# Mutating a nanobody against a Streptomyces ABM domain-containing protein

The target was an ABM domain-containing protein from Streptomyces: MFVILFKSRLSDQAGEEYYATEDRMRERVREIAGSDLVDVKQYTAEDGERLAVVMWRDAETLEKWRSDPDHLVAQRLGRERWYSAYELTVAEVVRTSAHGTAPVAAEEQRTTTA

The starting binder was a nanobody, numbered sequentially along its chain: QVQLVESGGGLVQAGGSLRLSCAASGFTLNPYLATWYRQAPGKEREWVAAIVISDGSTHYADSVKGRFTISRDNAKNTVYLQMNSLKPEDTAVYYCNVDATKGRYYPEEYWGQGTQVTVSA

The predicted pose of the binder on its target:
Amino acid sequence: MFVILFKSRLSDQAGEEYYATEDRMRERVREIAGSDLVDVKQYTAEDGERLAVVMWRDAETLEKWRSDPDHLVAQRLGRERWYSAYELTVAEVVRTSAHGTAPVAAEEQRTTTA
Amino acid sequence: QVQLVESGGGLVQAGGSLRLSCAASGFTLNPYLATWYRQAPGKEREWVAAIVISDGSTHYADSVKGRFTISRDNAKNTVYLQMNSLKPEDTAVYYCNVDATKGRYYPEEYWGQGTQVTVSA
Repeated sequence: MFVILFKSRLSDQAGEEYYATEDRMRERVREIAGSDLVDVKQYTAEDGERLAVVMWRDAETLEKWRSDPDHLVAQRLGRERWYSAYELTVAEVVRTSAHGTAPVAAEEQRTTTA
Repeated sequence: QVQLVESGGGLVQAGGSLRLSCAASGFTLNPYLATWYRQAPGKEREWVAAIVISDGSTHYADSVKGRFTISRDNAKNTVYLQMNSLKPEDTAVYYCNVDATKGRYYPEEYWGQGTQVTVSA
């Protein structure tokens, strides 16, 4: 089990092309990962910093995603045009502890569409 | 060993055209993006244009859009930059950059030595 933490801040150039690319990458990541994509959450801090948290089951498909040419292109374009700052952390999960189950947990925060 | 060699630079009058070439040679790589950069004396290196290897889609800096066209020839492992309607402000050393993967590890980028383009008034 892996966790991916992607922190970012958008530049003034992050317009329509950026959002279309982001949508394509959401589709692409599901094509590569299948059921190995356990959870995807996005957060925006009060100061505007964005955080994506991705839970990923298997190292093989995670490596396919990391080395996917479409994903690598999107990362390079983000660095050159769309992000003023970003940080990517990939970590192996040592332990998870959780509490609480909501009655609608199976439907809450659908990871595909809003 | 991977080597990128640019060619096609030179002196041209404003309004003229040049075609730059970037030929790749060396050991097997899996390239995914080819990019042209340029650097004028005393200025920072500027991203100019890129082509995605898998689908051929292209991206341009606003300063060259409509005037420059990036393309590639898969059979020759060569990337081109067609530069039309050249202006004195296009004067720079032009660098080819290729992003490629080696197996499962972090991608690597490769740079050519550059080719001089000089545009006279």

All structures and binding effects described here were computed rather than measured.

1. The first variant had tyrosine in place of Arg104, in the binder's CDR3 loop, and its predicted binding was severely impaired. The arginine had rested against target Glu63 and made a backbone hydrogen bond to target Arg66. With tyrosine, no reliable binding arrangement emerged, suggesting that a rigid, neutral ring could not stand in for a flexible, positive side chain beside that glutamate.

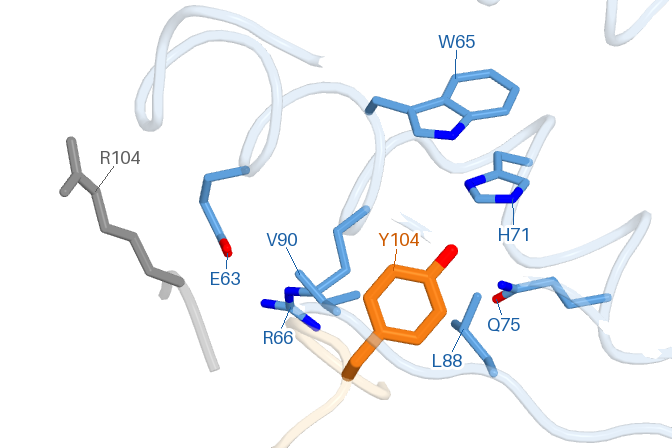
Tyrosine (orange) in place of Arg104 (gray), overlaid on the earlier pose, with target residues (blue) including Glu63 and Arg66. In every panel, a dashed line is a polar contact in that particular model; the description keeps to bonds found in a majority of the models.

2. With methionine in place of Val52, in CDR2, the binder was expected to come out behind the starting design. Valine had packed against target Val73, whereas the methionine variant could not be placed with confidence. Both side chains are hydrophobic, so methionine's extra length may have been the difficulty.

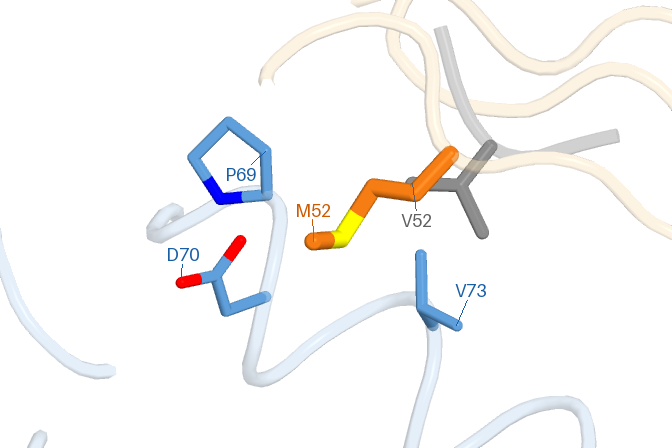
Methionine in place of Val52, with target Pro69, Asp70 and Val73.

3. Introduced into CDR1, phenylalanine in place of Tyr32 gave a predicted affinity that was roughly conserved. Phenylalanine lay against target Pro69 and Leu72 just as tyrosine had, implying that the ring mattered more than its hydroxyl group. With no clear gain, tyrosine stayed.

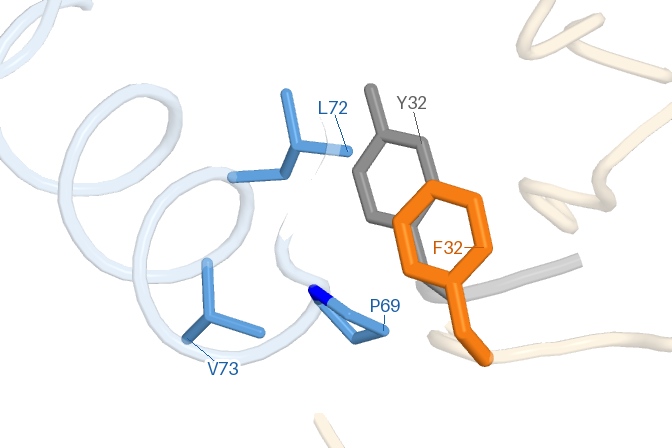
Phenylalanine in place of Tyr32, with target Pro69, Leu72 and Val73.

4. In the modelling, glycine in place of Tyr32 appeared to compromise binding severely. The mutation removed the ring that had covered target Pro69 and Leu72, and no dependable pose remained. Glycine offers no side chain to such a nonpolar patch, and may also have loosened the loop.

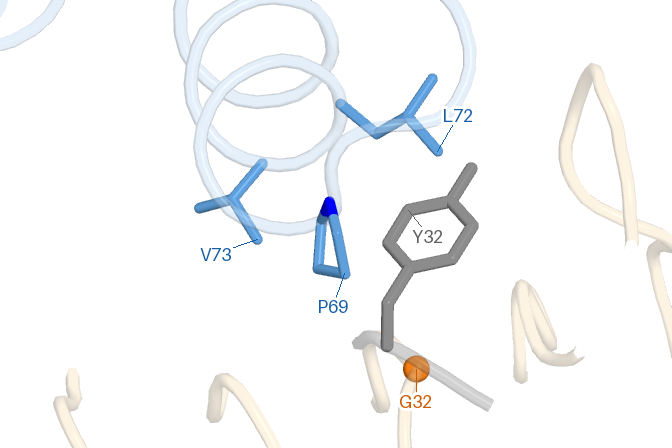
Glycine in place of Tyr32, overlaid on the earlier pose, with target Pro69, Leu72 and Val73.

5. A variant with arginine in place of Ser54, in CDR2, and glutamate in place of Asp99, in CDR3, showed improved predicted binding. Serine had only grazed target Asp70, whereas the longer, positive arginine packed against it and formed a salt bridge. Glu99 preserved the salt bridge to target Arg76. The binder shifted, losing the hydrogen bonds from its Tyr37 and Asn97 to target Arg76 and the backbone bond from its Arg104 to target Arg66. The new charge pair plausibly helped, although this variant could not separate the two mutations. Both were carried forward.

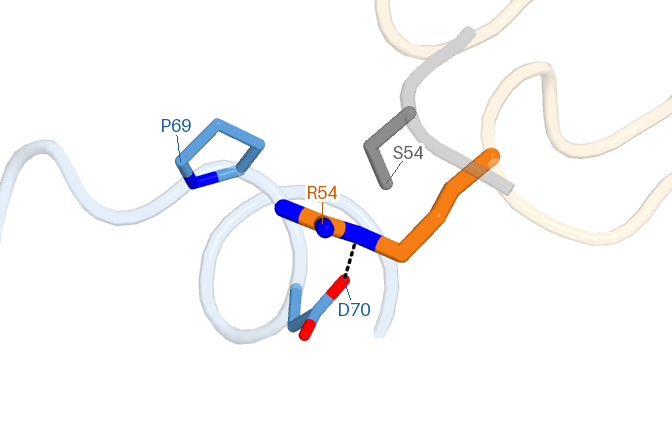
Arginine in place of Ser54, with target Pro69 and Asp70.

6. Tried on this new background, glycine in place of Tyr32 was expected to fall far behind the best design so far. The tyrosine now touched target Val73 as well as Pro69 and Leu72, and without it the model found no convincing complex. The shifted binder seemed still to depend on this ring.

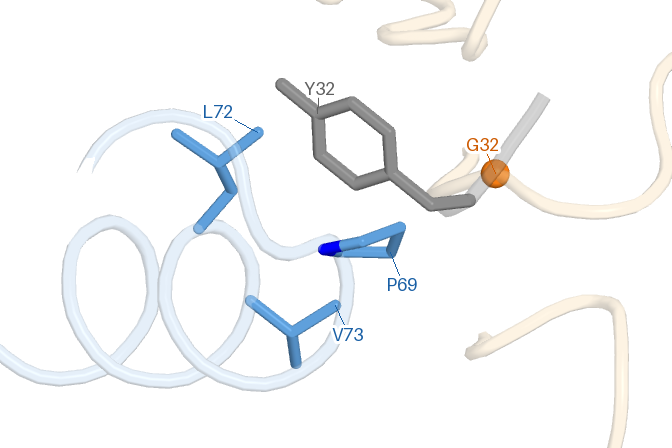
Glycine in place of Tyr32, superimposed on the earlier pose, with target Pro69, Leu72 and Val73.

7. Introduced together, valine in place of Arg54 and isoleucine in place of Arg104 gave a computed affinity that was badly compromised. Arg54 had paired with target Asp70, and Arg104 had made a backbone hydrogen bond to target Ser67. The variant's placement was uncertain. Losing positive charge near acidic target residues was a plausible cause, but neither mutation could be singled out.

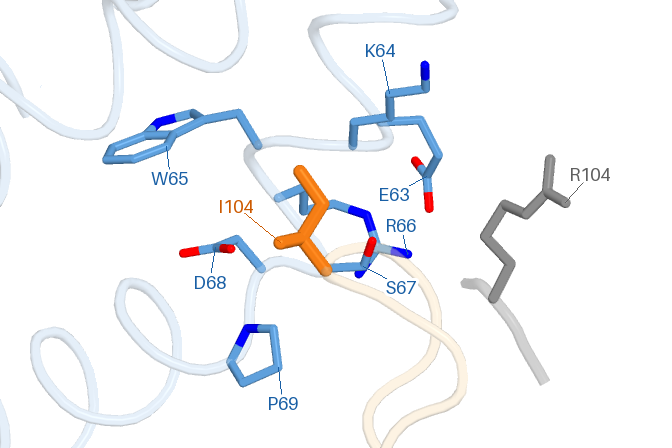
Isoleucine in place of Arg104, overlaid on the earlier pose, with target residues including Glu63, Arg66 and Ser67.

8. According to the calculations, glycine in place of Leu33, in CDR1, appeared to weaken binding greatly. Leucine had nestled against target Val73 and Arg76, and its removal left no trustworthy pose. Its branched hydrocarbon probably filled space against the target helix that glycine left empty.

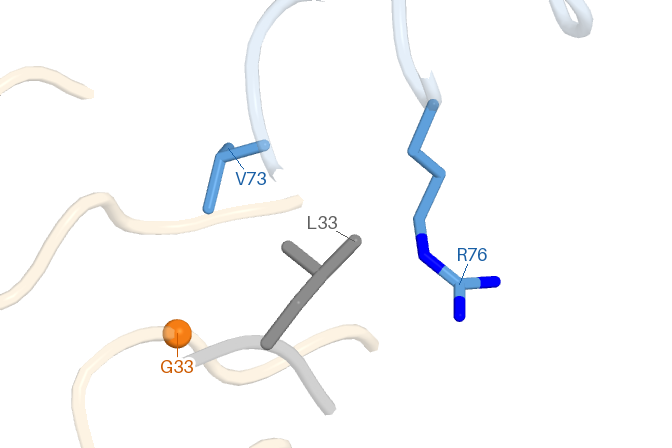
Glycine in place of Leu33, with target Val73 and Arg76.

9. For the variant with leucine in place of Tyr32 and aspartate in place of Pro107, in CDR3, predicted binding was greatly impaired. Both original residues had packed against target Leu72, with Tyr32 also covering target Pro69 and Val73. No well-defined complex was found. Removing the aromatic ring, bringing a charge to a nonpolar patch, or relaxing the proline's hold on the loop could each have contributed.

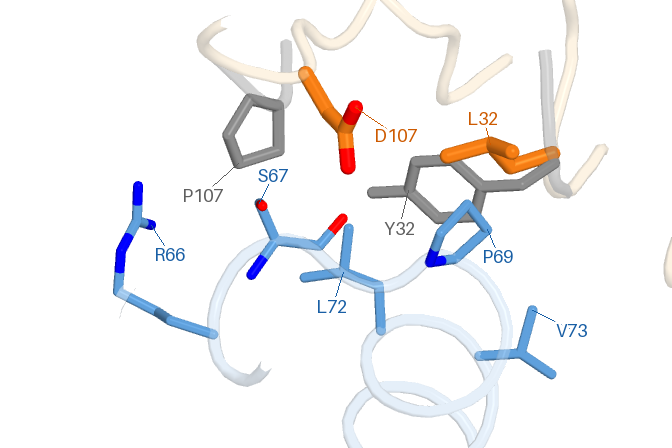
Leucine in place of Tyr32 and aspartate in place of Pro107, overlaid on the earlier pose, with target residues including Pro69, Leu72 and Val73.

10. With aspartate in place of both Arg54 and the CDR3 residue Tyr105, the binder was expected to trail the best design so far. Asp54 lost the salt bridge to target Asp70 and made no lasting contact. Tyr105 had leaned on target Glu63, whereas Asp105 merely brushed target Arg66. Binder Tyr37 regained its hydrogen bond to target Arg76, but this apparently did not offset placing negative charges near acidic parts of the target.

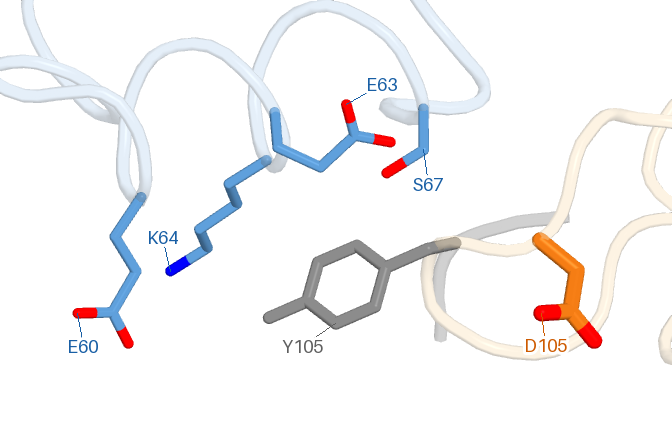
Aspartate in place of Tyr105, with target Glu60, Glu63, Lys64 and Ser67.

11. Introduced into CDR2, aspartate in place of Val52 gave an improved predicted affinity. Valine's packing against target Val73 was lost, and the new carboxylate sat near target Asp70, where like charges would ordinarily repel. Binder Arg54 gained packing against target Pro69, so a local adjustment may have helped, but the contacts did not adequately explain the gain. Asp52 was carried forward.

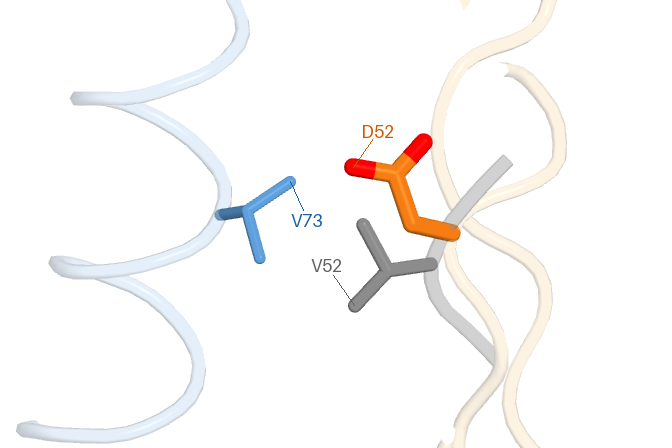
Aspartate in place of Val52, with target Val73.

12. In the model, leucine in place of Tyr32, this time alone, appeared to damage binding severely. Tyrosine had spanned target Pro69, Leu72 and Val73, while the leucine variant had no reliable position. Since phenylalanine had been tolerated earlier, the site seemed to need a broad aromatic face, with hydrophobicity alone being insufficient.

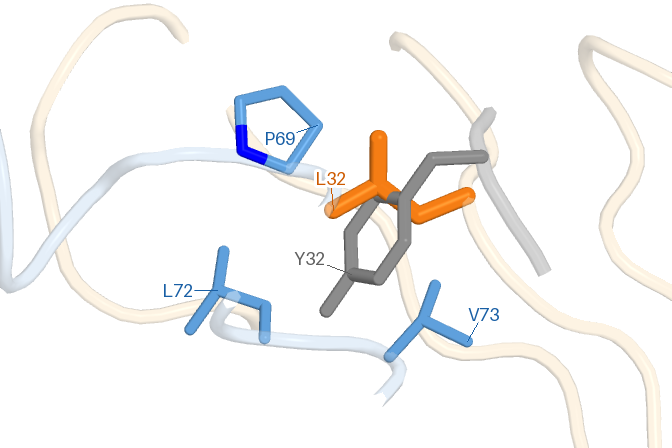
Leucine in place of Tyr32, with target Pro69, Leu72 and Val73.

13. A variant carrying methionine in place of Tyr32 and tyrosine in place of Arg54 was strongly impaired in modelled binding. It gave up both the ring lying over target Pro69, Leu72 and Val73 and the charge paired with target Asp70, and no credible pose resulted. This agreed with an aromatic preference at position 32, although either mutation might have been responsible.

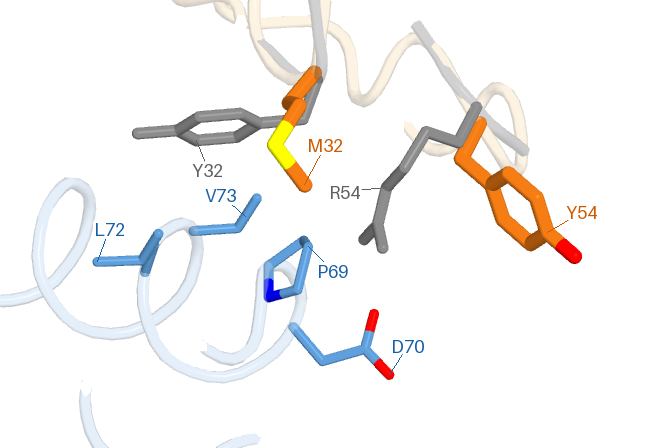
Methionine in place of Tyr32 and tyrosine in place of Arg54, overlaid on the earlier pose, with target Pro69, Asp70, Leu72 and Val73.

14. With arginine in place of Tyr105, the binder was expected to come out ahead of the best design so far. By this stage tyrosine only skimmed target Arg66 and Ser67, and arginine only skimmed Ser67, so direct contacts did not account for the improvement. Longer-range attraction to target Glu60 and Glu63 was one possibility. Arg105 was kept.

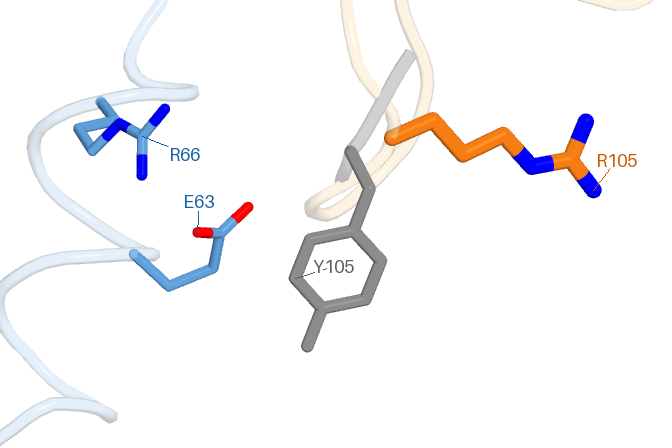
Arginine in place of Tyr105, with target Glu63 and Arg66.

15. Introduced into CDR3, glycine in place of Arg104 and aspartate in place of Glu109 gave a reduced computed affinity. Arg104 had been forming a salt bridge with target Glu60 and packing against target Glu63, whereas glycine made only a glancing contact with target Ser67. Asp109 maintained the salt bridge to target Arg76, which also gained a hydrogen bond from binder Tyr37. The lost arginine contacts seemed the likelier cause, though neither mutation was tried alone.

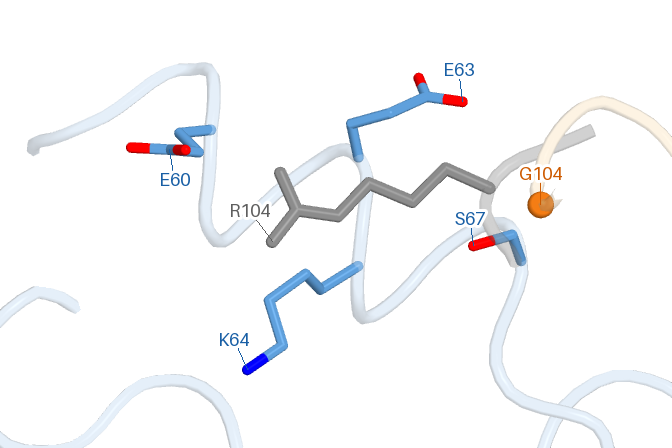
Glycine in place of Arg104, with target Glu60, Glu63, Lys64 and Ser67.

16. By prediction, tyrosine in place of Glu99 appeared to compromise binding heavily. The salt bridge to target Arg76 gave way to packing against that residue and target Leu72. Binder Glu109 also gained packing against Arg76, but binder Tyr32 lost contact with target Val73, binder Trp47 with target Leu77, and binder Arg104 its salt bridge with target Glu60. The bulky, neutral ring probably both removed a useful charge and disturbed the wider fit.

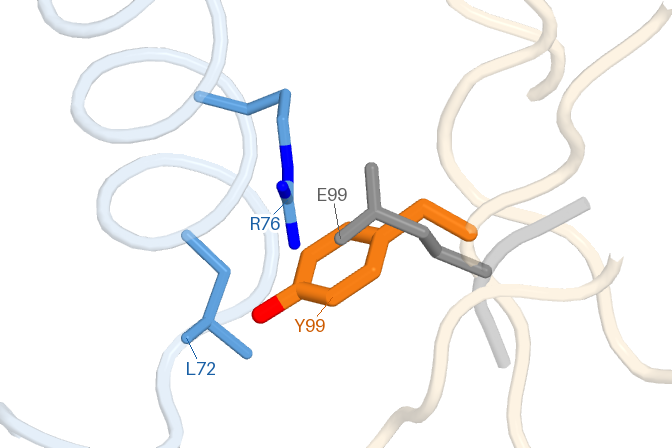
Tyrosine in place of Glu99, with target Leu72 and Arg76.

17. For the variant with serine in place of Arg54, predicted binding was sharply impaired. Arginine had rested on target Pro69 and paired with target Asp70, and without it the complex could not be modelled confidently. Serine had been tolerated in the starting design, so the binder had apparently come to depend on arginine, perhaps because it offset the repulsion between binder Asp52 and target Asp70.

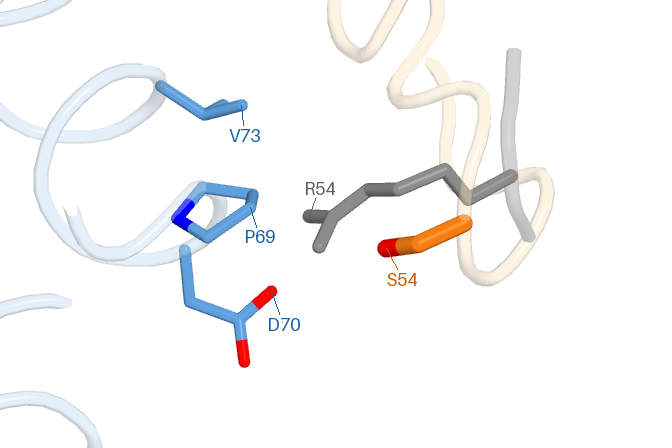
Serine in place of Arg54, with target Pro69, Asp70 and Val73.

The best design overall was variant 14, which combined aspartate in place of Val52, arginine in place of Ser54, glutamate in place of Asp99 and arginine in place of Tyr105. Its interface was modelled with confidence, and its predicted binding was far better than that of the starting nanobody.

Its sequence was: QVQLVESGGGLVQAGGSLRLSCAASGFTLNPYLATWYRQAPGKEREWVAAIDIRDGSTHYADSVKGRFTISRDNAKNTVYLQMNSLKPEDTAVYYCNVEATKGRRYPEEYWGQGTQVTVSA

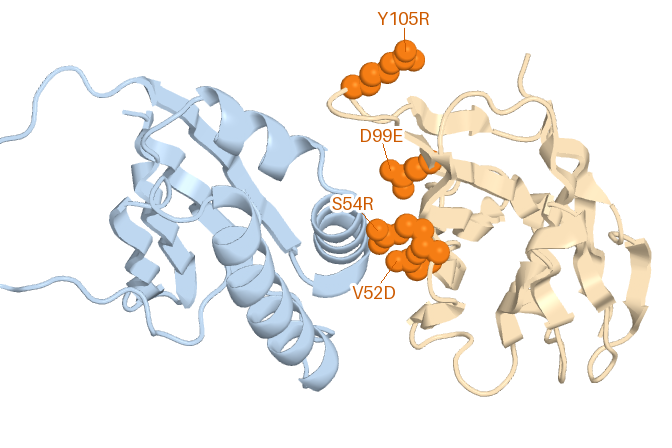
The whole final complex, with the target in pale blue, the binder in pale orange and the side chains that differ from the start as orange spheres.

The predictions favored a binder that covered the target's nonpolar helical patch and met the surrounding charges with opposite ones. The patch of Pro69, Leu72 and Val73 called for an aromatic ring at binder position 32, either tyrosine or phenylalanine, supported by Leu33 and Pro107. Around it, long positive side chains suited binder positions 54 and 104, facing target Asp70 and Glu60 respectively, while acidic ones at 99 and 109 engaged target Arg76. Aspartate at 52, alongside Arg54, and arginine at 105 were also favored, for less certain reasons. Binder Tyr37, Trp47 and His59 extended the interface over target Glu17, Leu77, Glu80 and Arg81, but were never varied.

The predictions argued against glycine or leucine at binder position 32, glycine at 33, methionine at 52, tyrosine at 99 or 104, and removing Arg54 once it was in place.